Minibinder design review: addiction module antidote protein

The target is an addiction module antidote protein, or possibly one domain of it.

Target sequence: MKKSVSYKDYLSKSLKDPSAAAEYLNAALEEGNEAFTLALKDVVKALGGSVSHIASQANLNRESLYKTLSVKGNPHLRGLNAIIKSLGLQLHITPRP

The starting binder is a 63-residue miniprotein with two helices.

Starting sequence: MRELTPEERAEGRNLMKARREAHRIMAALVPGFSEDKPLSDEQWERLFEIYERLVEEYRKEAQ

Predicted structure:
């Protein structure tokens, strides 16, 4: 019998590949800022393990991390970039087609 | 970072579209629904059902 995976397991497995996680985040940016925040929370869970671990790696306090991940948050670019880097990812600007 | 295949790019887009739409549907169906807090087992099950159906739908369109 093939493994029947829950959505949570399926999404987490797909996002453990940093390239797949990057594309997921990029797709979310095309959808809008709320989608991006949701996607970032998913990727943090898949690649980062825990809030404490990500905060430590990003050299952010816990409050700053929660603000960055909050749907209502308006994170500073510096904080967002620190989280992206802690996940093994990099922000990159490309021209639109 | 490695370059994704066209198939991998399509899969990522489908997953994100389904994820966003499943969230929107849950918010419409469940008063006070929020993913800023841990979801209950019941909320996870409902979210999974919606998401899985959407993923299947979007895969058919993309492939």
């Amino acid at each position: 019998m093939k493994k029947s995976v829950s959505y949570k397991d399926y999404l987490s497995k797909s996002l453990k590949d940093p390239s797949a996680a990057a594309e997921y985040l990029n797709a979310a940016l095309e959808e809008g800022n709320e989608a991006f925040t949701l996607a970032l929370k998913d990727v943090v869970k898949a690649l980062g393990g825990s809030v404490s671990h990500i905060a430590s790696q990003a050299n952010l306090n816990r409050e700053s991390l929660y603000k960055t991940l909050s749907v209502k948050g308006n994170p500073h670019l510096r904080g967002l970039n620190a989280i992206i880097k802690s996940l093994g990812l990099q922000l990159h600007i490309t021209p639109r087609p | 970072m490695r370059e994704l295949t066209p198939e991998e790019r399509a899969e990522g887009r489908n997953l994100m579209k389904a994820r966003r739409e499943a969230h929107r549907i849950m918010a419409a169906l469940v008063p006070g629904f929020s993913e800023d807090k841990p979801l209950s087992d019941e909320q996870w099950e409902r979210l999974f059902e919606i998401y899985e159906r959407l993923v299947e739908e979007y895969r058919k369109e993309a492939q």

The site is mostly helical, with aromatic and aliphatic residues (Tyr7, Tyr10, Tyr24, Ala27, Leu38) among charged ones (Asp17, Glu23, Glu30, Glu31, Lys41, Asp42). All structures and outcomes here are computed, and none has been tested experimentally. Each variant is compared with the template, the best design so far.

1. For the H23Y variant, predicted affinity falls relative to the template. His23, on the binder's first helix, packs against target Leu38. The larger tyrosine yields no reliable pose, so contacts cannot explain the loss.

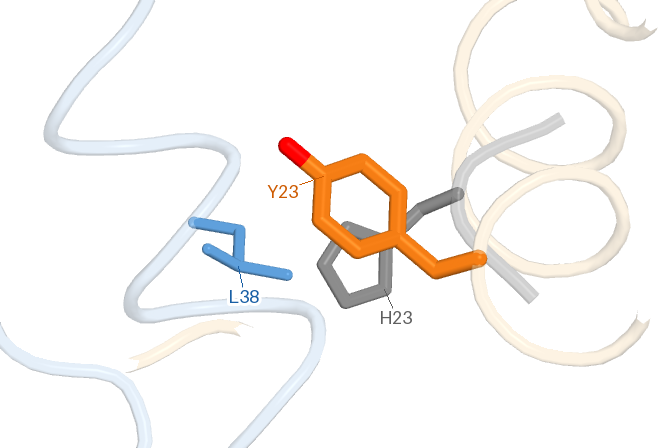
H23Y near target Leu38, with the old side chain gray, the new one orange and target residues blue. Here and below, any dashes link polar atoms that lie close in one sampled model; a bond that most other predictions lack is treated as absent in the text.

2. I'd call M16A a predicted winner, and it becomes the template. Binder Met16, in the first helix, touches target Tyr24, Ala27, Ala28, Ala35 and Ala39; alanine keeps the first three. Binder Arg13, Lys17 and His23 gain contacts with target Ala27, Glu31 and Val71 respectively, although binder Asp36 loses its salt bridge to target Lys41. A small side chain may let the helix settle closer against this alanine-rich surface.

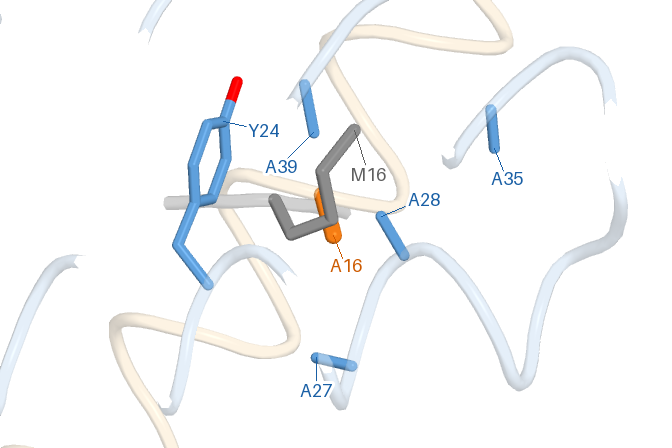
M16A with target Tyr24, Ala27, Ala28, Ala35 and Ala39.

3. Consequence of R20D/H23Y: greatly weakened predicted binding. Binder Arg20, also in the first helix, forms a salt bridge and a backbone hydrogen bond with target Glu31. Aspartate would plausibly repel that glutamate, but the pose is uncertain and its effect cannot be separated from the tyrosine's.

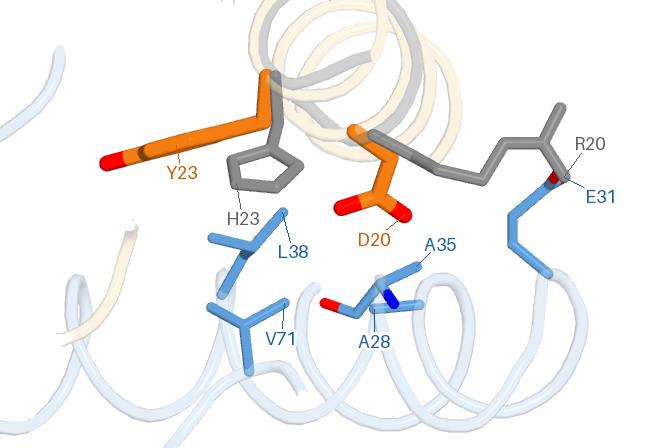
R20D/H23Y laid onto the earlier design's pose, with target Glu31, Ala35, Leu38 and Val71.

4. For R19N/H23Y, predicted affinity falls sharply. Binder Arg19 reaches from the first helix to pack on target Leu38 and pair with Asp42. Asparagine is shorter and uncharged, so it cannot make that salt bridge. With two mutations and no dependable pose, the blame stays unassigned.

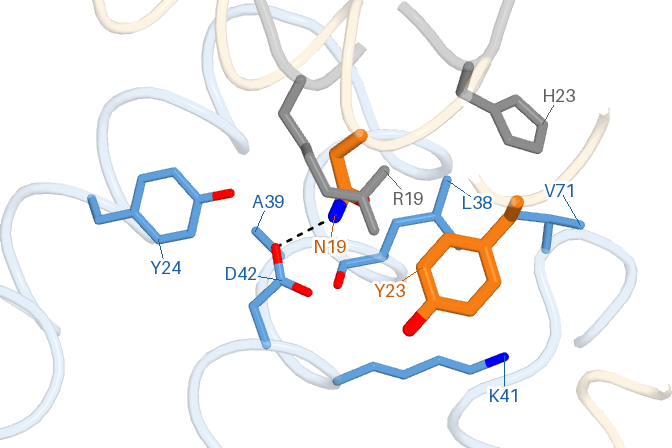
R19N/H23Y with target Tyr24, Leu38, Asp42 and Val71.

5. R2Q/E45D is a loser in the prediction. Arg2, in the binder's opening loop, pairs with target Asp17 and makes a backbone hydrogen bond to Ser19; glutamine holds no lasting contact. In the second helix, binder Asp45 gains a salt bridge to target Lys8, where glutamate had no stable partner. Other contacts shift both ways, with binder Leu4 and Arg9 losing packing. The loop's lost anchor may outweigh the gains, though neither mutation is tested alone.

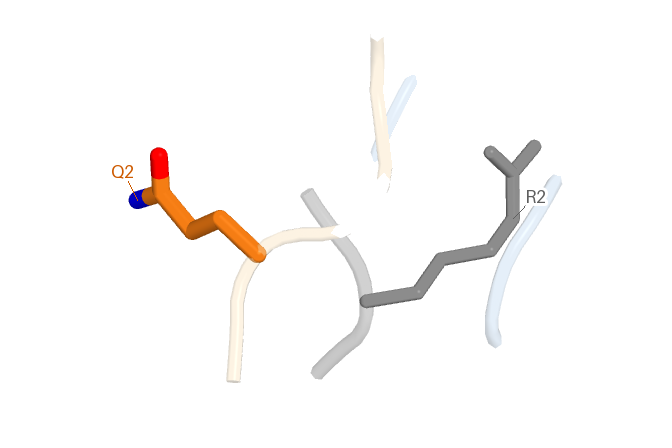
R2Q with the old binder laid onto the new pose and no target residue close enough to draw.

6. R19M greatly weakens modelled binding and leaves no trustworthy pose. Methionine retains much of arginine's length but none of its charge. This single mutation suggests that nonpolar packing on target Leu38 cannot replace the salt bridge to Asp42.

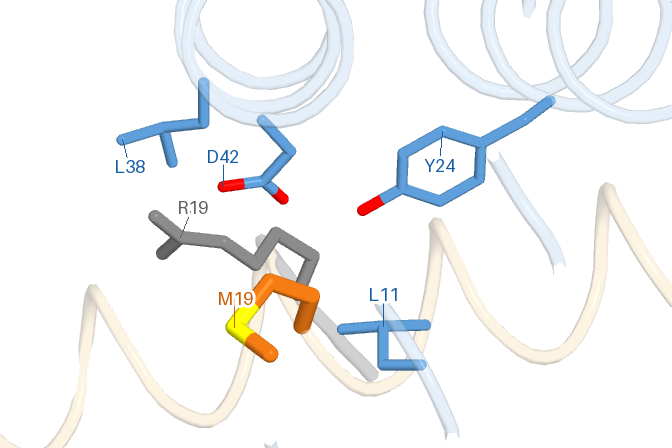
R19M laid onto the earlier design's pose, with target Leu11, Tyr24, Leu38 and Asp42.

7. For R13L/D36L, predicted affinity drops steeply. Binder Arg13 rests on target Ala27, while Asp36, in the loop between the binder's helices, hydrogen-bonds to target Ser70 and the Val71 backbone. Leucine side chains offer neither charge nor hydrogen bonds. Either change could be responsible, and the variant cannot be placed with confidence.

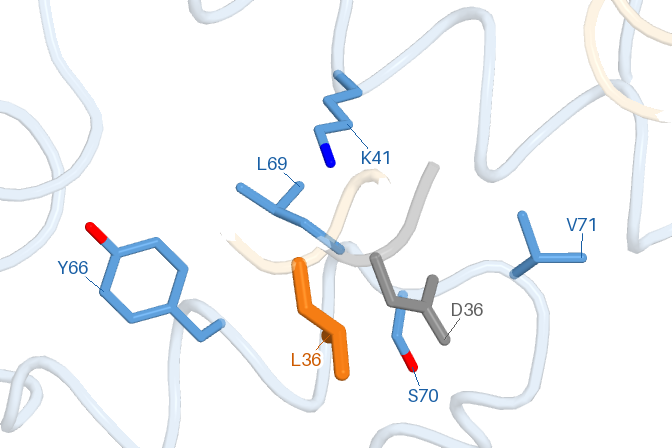
D36L with target Lys41, Ser70 and Val71.

8. I'd call F48V neutral for predicted binding, and the template stays. Phe48, on the binder's second helix, packs against target Tyr7 and Lys8, whereas valine only grazes Ser6. The contacts do not explain why this loss costs so little.

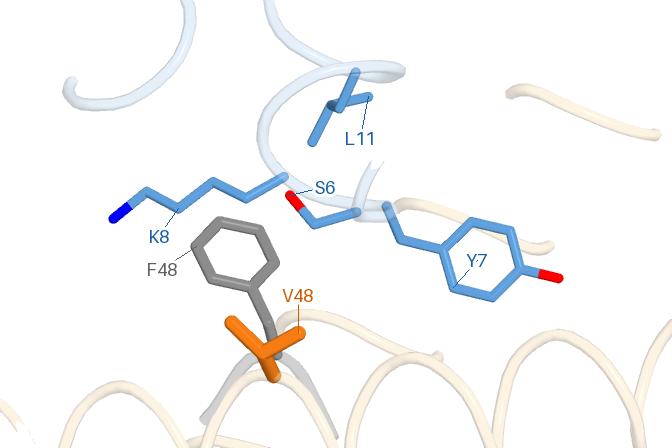
F48V with target Ser6, Tyr7, Lys8 and Leu11.

9. Consequence of E35H/E45W: much weaker predicted binding. Glu35, in the binder's connecting loop, makes a backbone hydrogen bond with target Lys41, and binder Glu45 has no regular partner. Removing two negative charges may hurt near the target's lysines, but no reliable pose is available to check this.

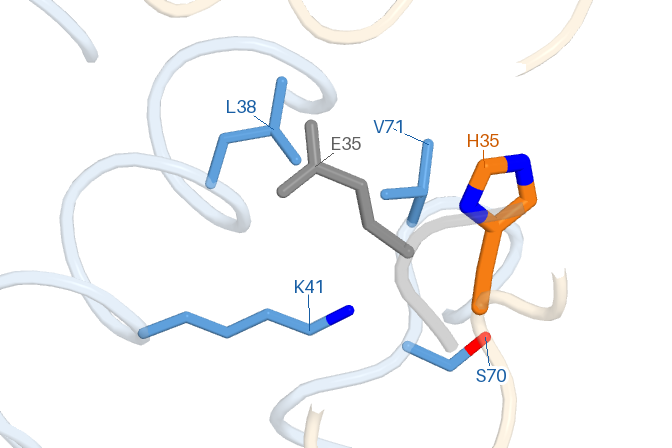
E35H with target Leu38, Lys41, Ser70 and Val71.

10. For Y51F, predicted affinity rises, and the mutation is carried forward. Both rings pack from the binder's second helix against target Tyr7 and Leu11, and the only contact change is binder His23 leaving target Val71. The contacts do not explain the gain; possibly this nonpolar patch prefers a ring with no hydroxyl to bury.

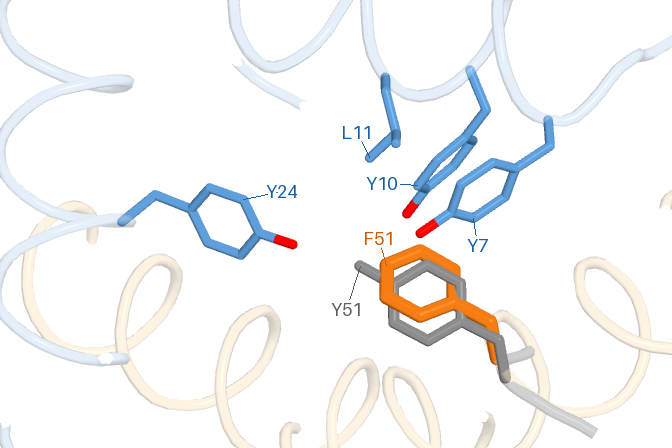
Y51F with target Tyr7, Tyr10, Leu11 and Tyr24.

11. F48V, on the updated template, is a predicted loser. Binder Phe48 now spans target Tyr7 and Tyr10, and valine reaches only Tyr7. Binder Asp36 regains target Lys41 and binder Glu52 touches target Tyr7, apparently without compensating. The same mutation can cost more when the residue it replaces has different partners.

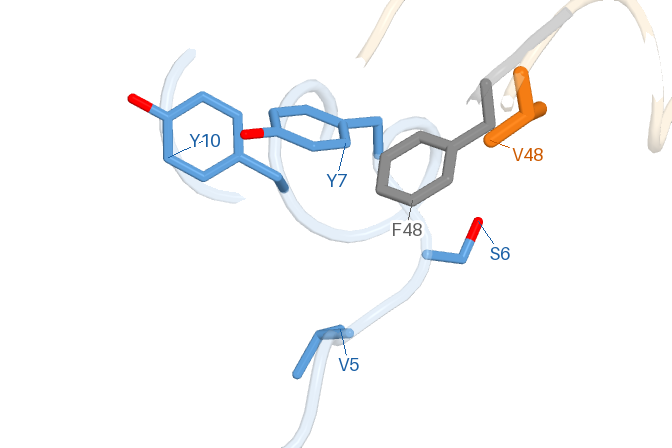
F48V with target Val5, Ser6, Tyr7 and Tyr10.

12. F48N leaves predicted binding about level and is not adopted. Asparagine also gives up target Tyr10, but packs on Ser6 and Tyr7 and hydrogen-bonds to the Tyr7 backbone. Binder Leu15 picks up target Tyr10, and binder Glu52 meets target Val5 and Ser6. These replacements may be why asparagine fares better than valine here.

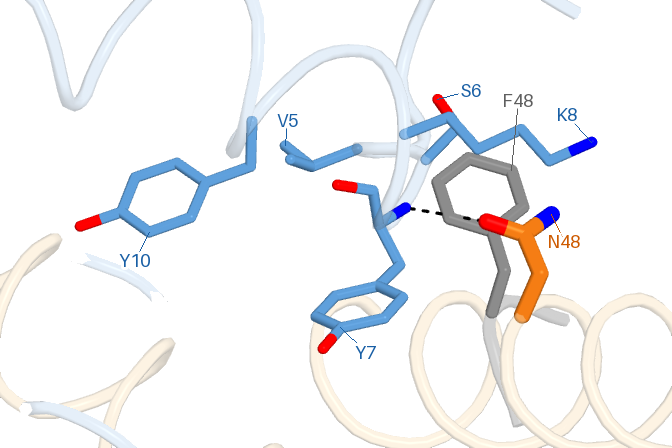
F48N with target Val5, Ser6, Tyr7 and Tyr10.

13. For E52M, predicted affinity rises, giving a new template. Glu52, on the binder's second helix, has no consistent target contact. Methionine packs on target Tyr10, and binder Phe48 adds target Ser6. A flexible nonpolar chain likely suits the aromatic ring better than a carboxylate does.

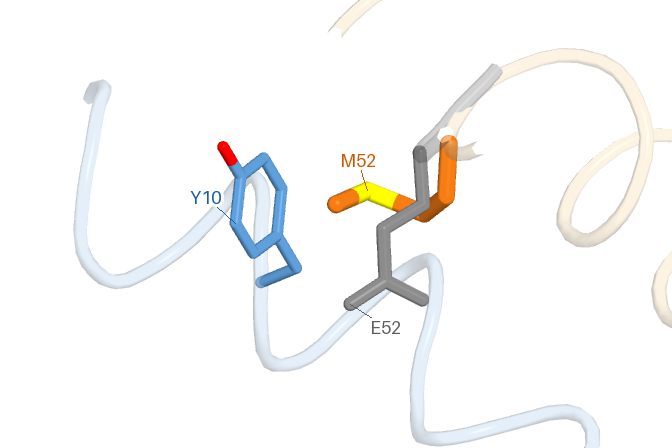
E52M with target Tyr10.

14. I'd call G12A/R20K a predicted winner, and both mutations are kept. Binder Gly12 only brushes target Glu23, Tyr24 and Ala27; alanine packs on Glu23 and may also stabilize the first helix. Binder Lys20 preserves arginine's salt bridge to target Glu31 and contact with Ala35, adding packing and a backbone hydrogen bond at Glu31. Neither mutation can be credited alone.

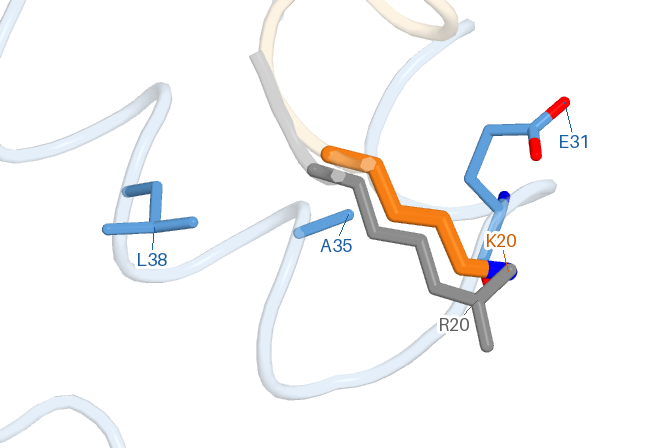
R20K with target Glu31, Ala35 and Leu38.

15. Consequence of R19N: weakened predicted binding. Binder Asn19 hydrogen-bonds to target Tyr7, Tyr24 and Asp42, but lacks arginine's salt bridge to Asp42 and its packing on Tyr7, Leu38 and Asp42. Together with the methionine result, this suggests the position needs both reach and positive charge.

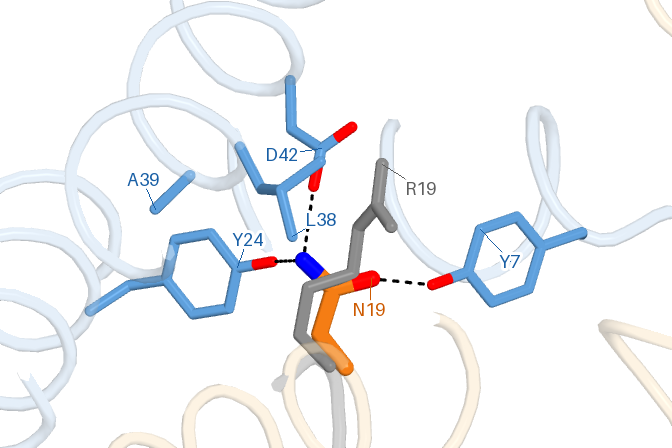
R19N with target Tyr7, Tyr24, Leu38 and Asp42.

16. For H23Y/L47Q, predicted affinity rises, and both mutations are kept. Binder Tyr23 covers target Glu34, Leu38 and Val71, where histidine touches only Leu38. In the second helix, binder Gln47 packs on target Tyr7 as leucine does. Binder Arg13 gains a salt bridge to target Glu23, and binder Asp36 a hydrogen bond to the backbone of target Lys72, while binder Arg19 loses its hydrogen bond to target Tyr7. The broader ring may help, but H23Y alone loses on the starting design, so the gain may depend on L47Q or the intervening mutations.

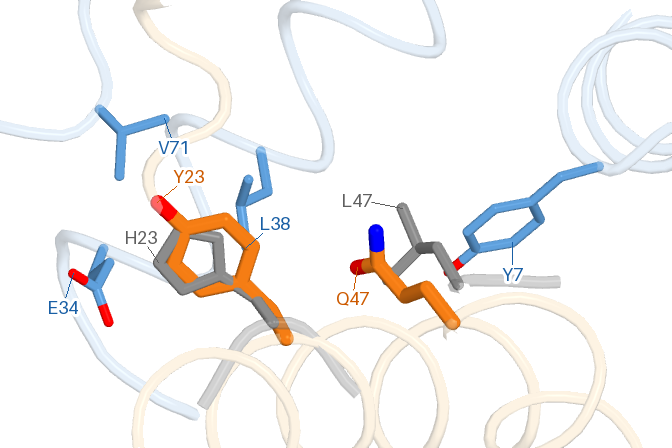
H23Y/L47Q with target Tyr7, Glu34, Leu38 and Val71.

This last variant is the best overall, combining G12A/M16A/R20K/H23Y/L47Q/Y51F/E52M. It is predicted to bind far better than the starting design, with a confidently modelled interface.

Final sequence: MRELTPEERAEARNLAKARKEAYRIMAALVPGFSEDKPLSDEQWERQFEIFMRLVEEYRKEAQ

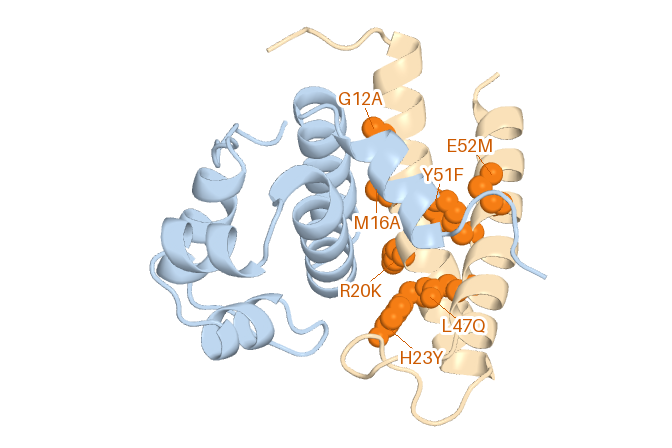
The final complex, with the target pale blue, the binder pale orange and side chains that differ from the start as orange spheres.

The predictions favor a first helix with a small residue at binder position 16, against target Tyr24, Ala27 and Ala28, and arginine at 19, facing target Asp42. The best design also has binder Ala12 on target Glu23, a positive side chain at 20 for target Glu31, and Tyr23 over target Leu38, though these are supported only in combination. On the second helix, the predictions favor nonpolar Phe51 and Met52 against the target's Tyr7, Tyr10 and Leu11 patch, with phenylalanine or asparagine acceptable at 48.

They argue against bulky methionine at binder position 16, uncharged replacements at 19, and valine at 48 once Phe51 is present. On evidence from paired mutations only, they also discourage an acid at 20 and the loss of binder Arg2, Arg13, Glu35 or Asp36, which make polar contacts around the site.